A binder to this site on a plastocyanin-like domain-containing protein must complement a chemically mixed surface. Aromatic and aliphatic side chains lie among threonines and acidic residues, across strands and adjoining loops, so covering the nonpolar groups also risks stripping water from polar ones. The binder is a nanobody (VHH). All structures and outcomes here are computed predictions, not assay measurements.

Target sequence: MFGRLTSPLRSLGFVALAISLFSFEGNTRLQWNLQNDSSEAVYVVHKAWDYSAVPPDTLSVAAGETYLLGVNDILGGNSIPWDPASFIDTLFVTSATGALCTKDWTNTENWWMVSQEERRIPSSWSHTYFFRVEDADF

Starting nanobody sequence: QVQLQESGGGLVQPGGSLRLSCAASGSLSSDVINGWYRQAPGKQRELVAAILSEDDIIYADSVKGRFTISRDNAKNTVYLQMNSLKPEDTAVYYCTAIDLDTREQYWGQGTQVTVSS

Computed backbone of the complex, before any changes:
């Protein structure tokens, strides 16, 4: 059960500091990406929960490009999937012509993930998530 | 049932200025993305400017420094101040609103801007 999926408390900067201080317990890094597999540039508005320090400096994602939405560091090595809605507050994607993306980013089945064990002792993992948008999603 | 109505378009000489207005009727939430798009004849519609808040504003590269988007929430109206107009700015300009709470998108019917000597 992903009980930690419903609270932004896991995203506090103190969690990242605690991972550094207790490196023997390992860590899990989550990376959230928008992948533009459409034929044209798309425009993105995004916000992460409570600890977003990333301003929207890049407002367009070229066709074929991937845009980093955010990074989270979690205490403990963990190989299981995480819920994007626990870490992303807002994600709106519009096509070059202004059509709104209809693919539901809050549904974890609409993301694909690559997982990598970074270190075995202490256990450390990275999970890289991709929300892929295509022409049919507009 | 939100409706958007653009106004302020017209004919202007190169180098001139126009101010477009987009008034919303109906109930929008407090979390709205407003935008302006334009479509020139034979061209695909393109983003001109968008505003989420006073600190979160986007401009197309072709209009940066010349156009300014602003919003008066008390009047439910968004504006596009267009300065230093060029013939290539000739297009129908559409306003849009995305209500972040309902996830609904609305479009106006458009207003013509013609820049010609």
């Amino acid at each position: 059960m992903f009980g930690r999926l419903t609270s932004p408390l896991r995203s506090l900067g103190f969690v990242a500091l605690a991972i550094s201080l207790f490196s023997f317990e390992g860590n899990t890094r989550l990376q959230w990406n928008l992948q533009n597999d459409s034929s044209e540039a798309v425009y993105v508005v995004h916000k992460a929960w409570d600890y977003s320090a990333v301003p929207p400096d890049t407002l367009s994602v070229a066709a074929g490009e991937t845009y980093l939405l955010g990074v989270n560091d979690i205490l403990g090595g963990n190989s299981i999937p995480w819920d994007p809605a626990s870490f992303i507050d807002t994600l709106f994607v519009t096509s070059a012509t202004g059509a709104l993306c209809t693919k539901d980013w809050t549904n974890t089945e609409n993301w694909w993930m690559v997982s990598q064990e970074e270190r075995r002792i202490p256990s450390s993992w990275s999970h890289t998530y991709f929300f892929r948008v295509e022409d049919a999603d507009f | 049932q939100v409706q958007l109505q653009e106004s302020g378009g017209g004919l202007v000489q190169p180098g001139g200025s126009l101010r477009l207005s987009c008034a919303a009727s109906g109930s929008l939430s407090s979390d709205v993305i407003n935008g302006w798009y334009r479509q020139a004849p034979g061209k695909q519609r393109e983003l001109v400017a968008a505003i989420l808040s006073e600190d979160d504003i986007i401009y197309a590269d072709s209009v940066k420094g010349r156009f300014t988007i602003s919003r008066d929430n008390a009047k439910n109206t968004v504006y596009l101040q267009m300065n230093s107009l060029k013939p290539e700015d000739t297009a129908v300009y559409y306003c849009t609103a995305i209500d972040l709470d309902t996830r609904e998108q609305y479009w106006g019917q458009g207003t013509q801007v013609t820049v010609s000597s």

Residues are numbered sequentially along each chain, not by an antibody scheme. Initially, binder Ile33 in CDR1 rests on target Val45, and binder Ile58 in CDR2 on target Leu59. CDR3 covers target Phe92 and Leu100, while the framework meets target Glu40, Tyr43, Thr97 and Gly98. Every replacement is made in the binder, on the best design so far.

## Leu52→Ile

Predicted engagement of the target wanes in the Leu52→Ile variant. The original CDR2 leucine only grazes target Val45, and the variant cannot be placed reliably on the target. Isoleucine branches closer to the backbone, but the contacts do not explain the loss. Leucine is retained.

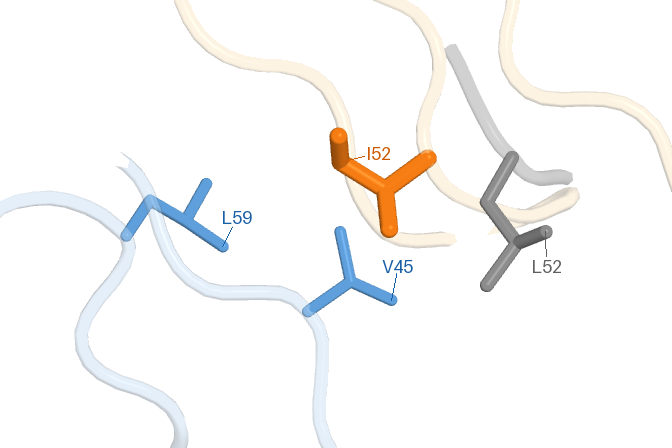
Leu52→Ile is shown near target Val45 and Leu59, with the old side chain gray, the new one orange and target residues blue. Only one of the repeated predictions is pictured each time, with dashes for its possible hydrogen bonds; some don't hold up in repeat predictions, and the text doesn't count them.

## Leu100→Arg

On a first computed look, Leu100→Arg seems to hurt binding severely. This CDR3 leucine lies against target Phe92, whereas the arginine variant has no dependable modelled arrangement. A charged group is probably a poor substitute in a hydrophobic contact, and the starting design stands.

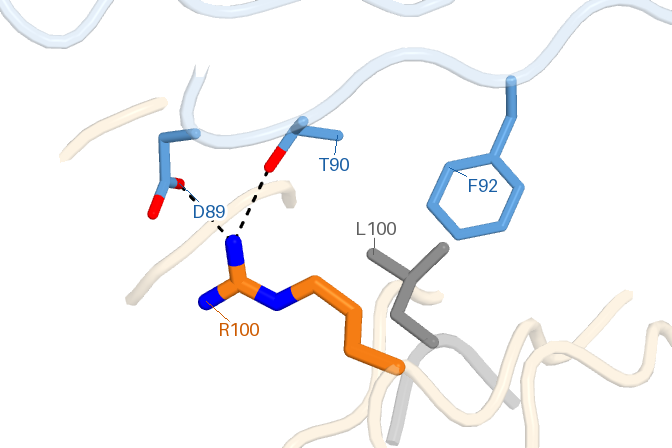
Leu100→Arg is shown with target Asp89, Thr90 and Phe92.

## Ile33→Tyr

In silico, the affinity of the Ile33→Tyr variant improves over the starting design. Tyrosine keeps the contact with target Val45, while CDR2 shifts: binder Leu52 gains target Pro56, binder Asp56 hydrogen-bonds to the backbone and side chain of target Thr58, and binder Ile58 leaves target Leu59. The larger ring may help seat the neighbouring loop. Tyr33 is carried forward.

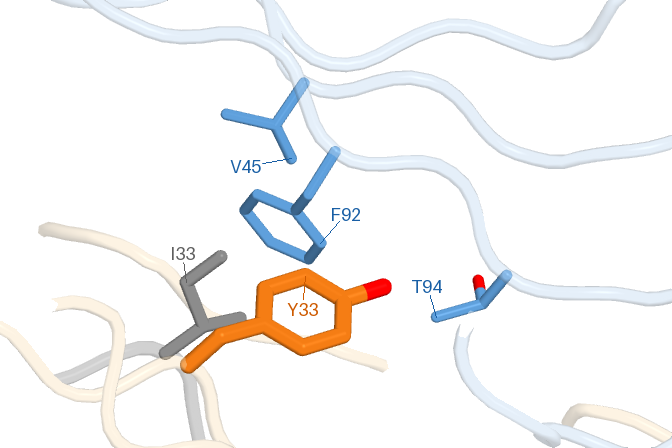
Ile33→Tyr is shown with target Val45, Phe92 and Thr94.

## Tyr33→Asn + Ile98→Ser

Following Tyr33→Asn + Ile98→Ser, the target is expected to be bound far more weakly than by the best design so far. Binder Tyr33 covers target Val45, and CDR3 Ile98 covers target Phe92 and Leu100; with small polar residues in their place, no credible complex emerges. Lost hydrophobic surface is a likely cause, although neither replacement can be blamed individually. Both are discarded.

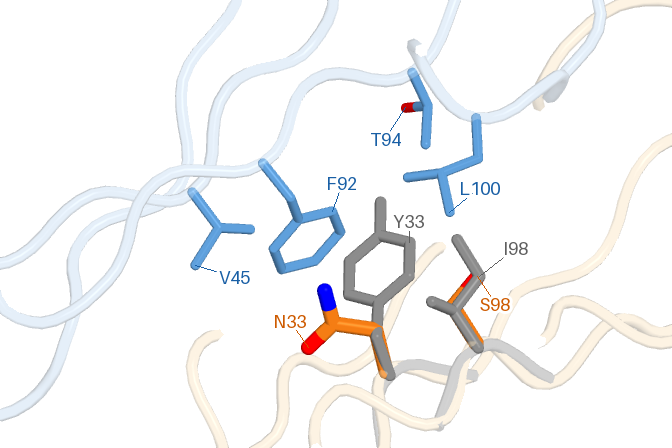
Tyr33→Asn + Ile98→Ser is laid onto the earlier design's pose, with target Val45, Phe92, Thr94 and Leu100.

## Leu100→Asp

Predicted binding under Leu100→Asp is greatly impaired. Where leucine rests on target Phe92, aspartate leaves the binder's placement uncertain. Since both charges fare badly here, the problem appears to be the loss of a nonpolar side chain rather than the sign of the charge. Leucine stays.

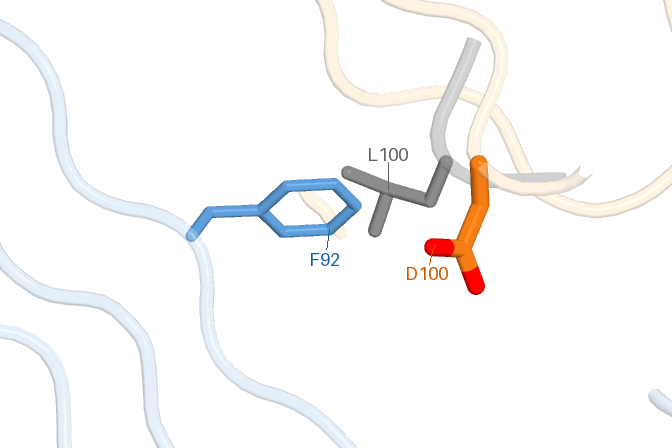
Leu100→Asp is shown with target Phe92.

## Arg103→Leu

Modelled engagement persists essentially unchanged in the Arg103→Leu variant. The CDR3 arginine skims target Phe92, Leu100, Cys101, Lys103 and Trp105, while leucine brushes only target Leu100. Binder Ile58 also loses a contact with target Thr58. Neither side chain at position 103 is closely engaged, which may explain the tolerance. The replacement is not adopted.

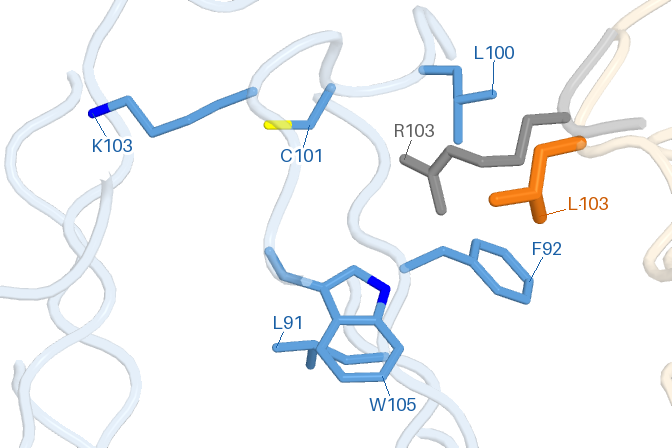
Arg103→Leu is shown with target Leu91, Phe92, Leu100, Cys101, Lys103 and Trp105.

## Asp56→Ser

By computation, Asp56→Ser seems to help binding greatly. The CDR2 aspartate hydrogen-bonds to target Thr58, but holds its negative charge close to that of target Asp57. Serine keeps the bond to the Thr58 backbone and forms another with Asp57, so the gain plausibly comes from exchanging repulsion for a hydrogen bond.

Nearby, binder Tyr33 now packs against and hydrogen-bonds to target Thr58, and binder Leu52 settles on target Val45, although binder Gln105 loses a bond to the backbone of target Leu100. Ser56 joins Tyr33 in the best design so far.

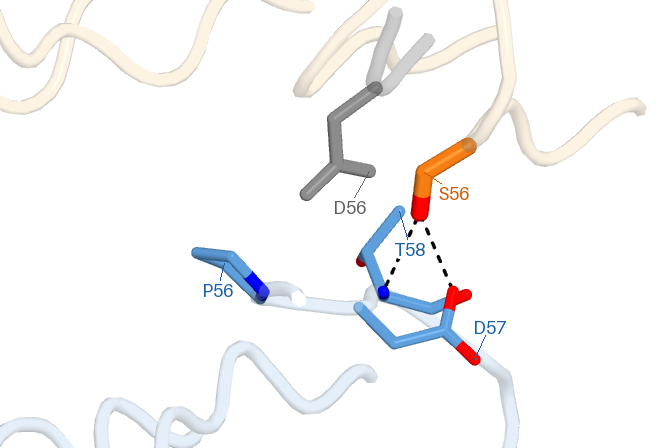
Asp56→Ser is shown with target Pro56, Asp57 and Thr58.

## Gln105→Val

The computed affinity of the Gln105→Val variant is on par with the best design so far. This CDR3 position gives up a hydrogen bond to the backbone of target Gly98 and gains nonpolar contact with target Leu100. The two may roughly offset each other, and glutamine is kept.

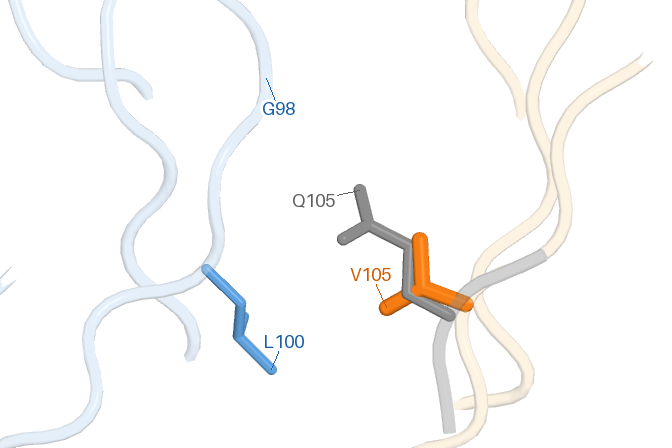
Gln105→Val is shown with target Gly98 and Leu100.

## Leu100→Thr

After Leu100→Thr, the target is predicted to be held far less well than by the best design so far. Threonine still reaches target Phe92, but binder Tyr33 loses its hydrogen bond to target Thr58. Merely touching the phenyl ring seems insufficient: a shorter, partly polar side chain probably covers it less effectively. Leucine remains.

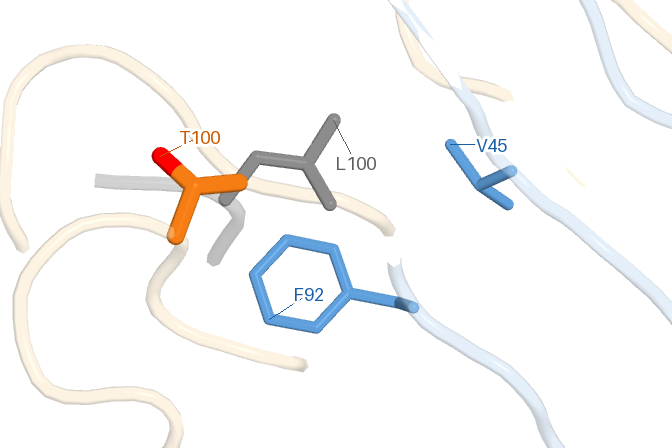
Leu100→Thr is shown with target Val45 and Phe92.

## Tyr33→Leu

Modelled binding under Tyr33→Leu is impaired. Like tyrosine, leucine contacts target Val45 and Thr58, but it has no hydroxyl to bond with the threonine. Binder Leu52 also loses its contact with target Val45. Tyrosine's combination of a broad ring and a polar tip appears to suit this mixed patch, and it is retained.

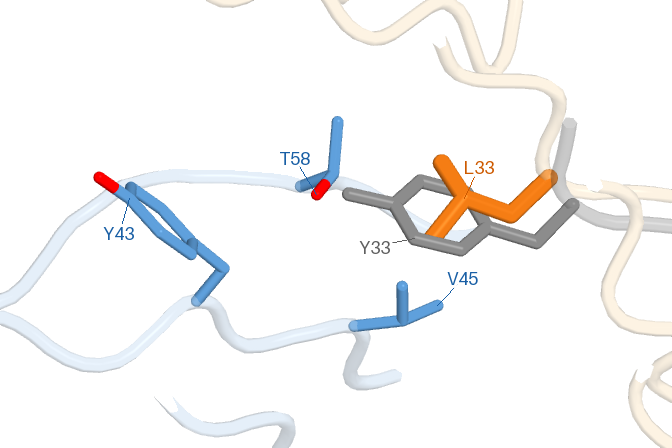
Tyr33→Leu is shown with target Tyr43, Val45 and Thr58.

## Ile98→Leu + Gln105→Leu

Predicted engagement intensifies in the Ile98→Leu + Gln105→Leu variant. Binder Ile98 by now packs only against target Phe92, whereas Leu98 spans target Phe92 and Leu100. Binder Leu105 forfeits glutamine's bond to the backbone of target Gly98 and makes only glancing contact with target Gly98 and Leu100. Better hydrophobic fit at position 98 is a possible explanation, but no variant isolates either replacement. Both are carried forward.

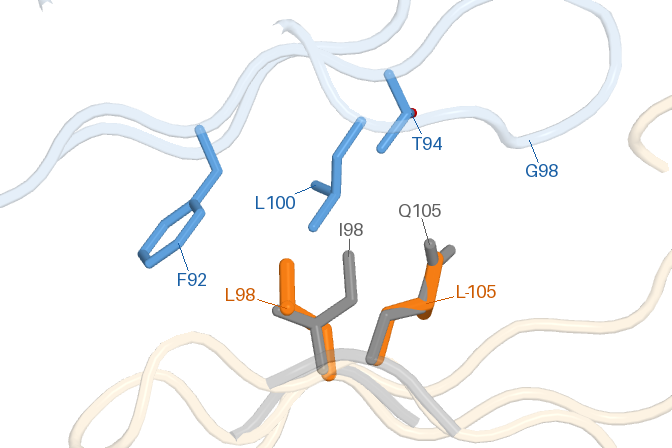
Ile98→Leu + Gln105→Leu is shown with target Phe92, Thr94, Gly98 and Leu100.

## Leu100→Asp in a new background

In the prediction, Leu100→Asp again seems to hurt binding severely. The binder's leucine now bridges target Val45 and Phe92, and the aspartate variant yields no trustworthy complex. Burying a carboxylate between these nonpolar groups would presumably cost hydration with little in return. The variant is set aside.

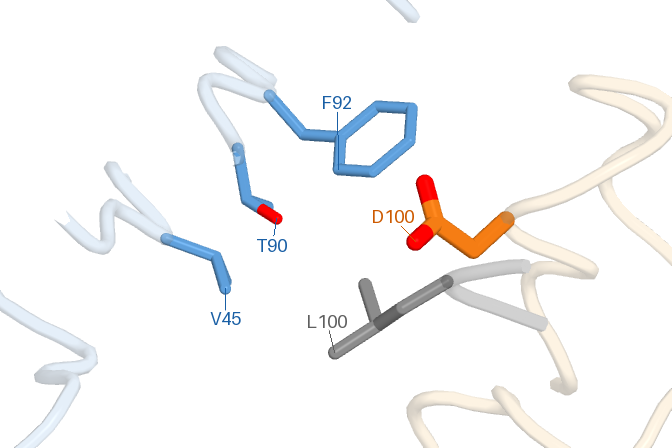
Leu100→Asp is shown with target Val45, Thr90 and Phe92.

## Leu52→Ile in a new background

In silico, the affinity of the Leu52→Ile variant is now about level with the best design so far. Both isomers contact target Val45, Pro56, Asp57 and Thr58, and binder Leu100 gains target Thr90. The earlier penalty thus depends on context, perhaps because a better-anchored CDR2 accommodates either shape. Leu52 is kept.

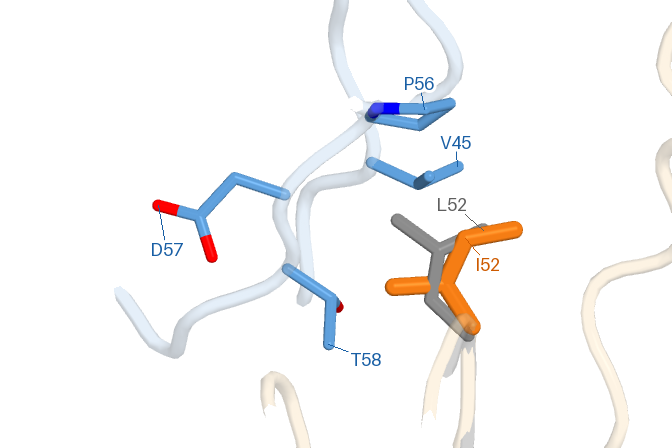
Leu52→Ile is shown with target Val45, Pro56, Asp57 and Thr58.

## Ser56→Phe + Arg103→Trp

Following Ser56→Phe + Arg103→Trp, the target is expected to be bound much more poorly than by the best design so far. Binder Ser56 bonds to target Asp57 and the Thr58 backbone, and binder Arg103 now leans on target Phe92; the variant's position is unresolved. Phenylalanine cannot replace serine's hydroxyl, and either large ring might crowd the interface, but their effects cannot be separated. Neither is adopted.

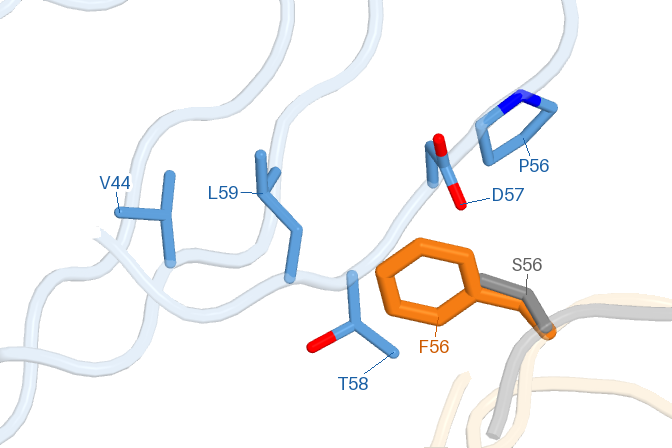
Ser56→Phe is shown with the variant laid onto the earlier design's pose, beside target Val44, Pro56, Asp57, Thr58 and Leu59.

## Tyr33→Ile + Ile58→Leu

Computed binding under Tyr33→Ile + Ile58→Leu is greatly impaired. Binder Ile33 still meets target Val45 and Thr58 but lacks tyrosine's hydrogen bond. Binder Leu58 keeps target Tyr43 and Leu59 but loses Thr58, and binder Leu52 loses target Val45 and Thr58. Together the replacements appear to loosen the fit around the target's Thr58 strand, and both are discarded.

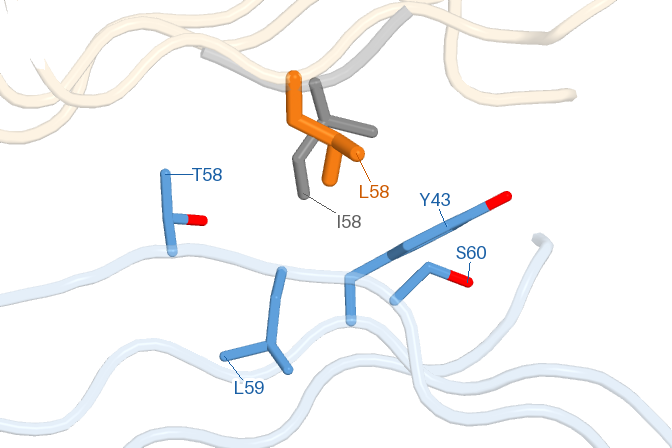
Ile58→Leu is shown with target Tyr43, Thr58, Leu59 and Ser60.

## The resulting design and the target's preferences

The best design overall carries Ile33→Tyr + Asp56→Ser + Ile98→Leu + Gln105→Leu. It is predicted to bind far better than the starting nanobody, and its interface is modelled with confidence.

Final sequence: QVQLQESGGGLVQPGGSLRLSCAASGSLSSDVYNGWYRQAPGKQRELVAAILSEDSIIYADSVKGRFTISRDNAKNTVYLQMNSLKPEDTAVYYCTALDLDTRELYWGQGTQVTVSS

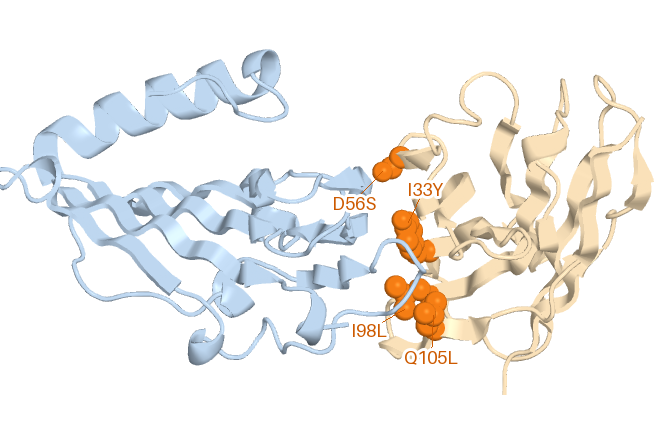
The whole final complex is shown with the target pale blue, the binder pale orange and side chains that differ from the start as orange spheres.

The predictions favor hydrophobic cover over target Val45, Phe92 and Leu100. Leucine at binder position 100 is the clearest preference, since arginine, aspartate and threonine all incur large penalties. Leucines at binder positions 98 and 105 are favored as a pair, with Leu98 making the closer contacts. Binder positions 103 and 105 each tolerate an aliphatic replacement alone, without clear gain.

Along target Asp57 and Thr58, the predictions favor neutral hydrogen-bonding groups: tyrosine at binder position 33, which both packs and bonds, and a small serine at position 56. Binder Leu52 and Ile58 supply aliphatic packing around them, while the framework, never varied, rests on target Tyr43, Thr97 and Gly98. The features to avoid, on this computed evidence, are a negative charge beside target Asp57, a purely aliphatic residue in place of binder Tyr33, and a charged or small polar side chain at binder position 100.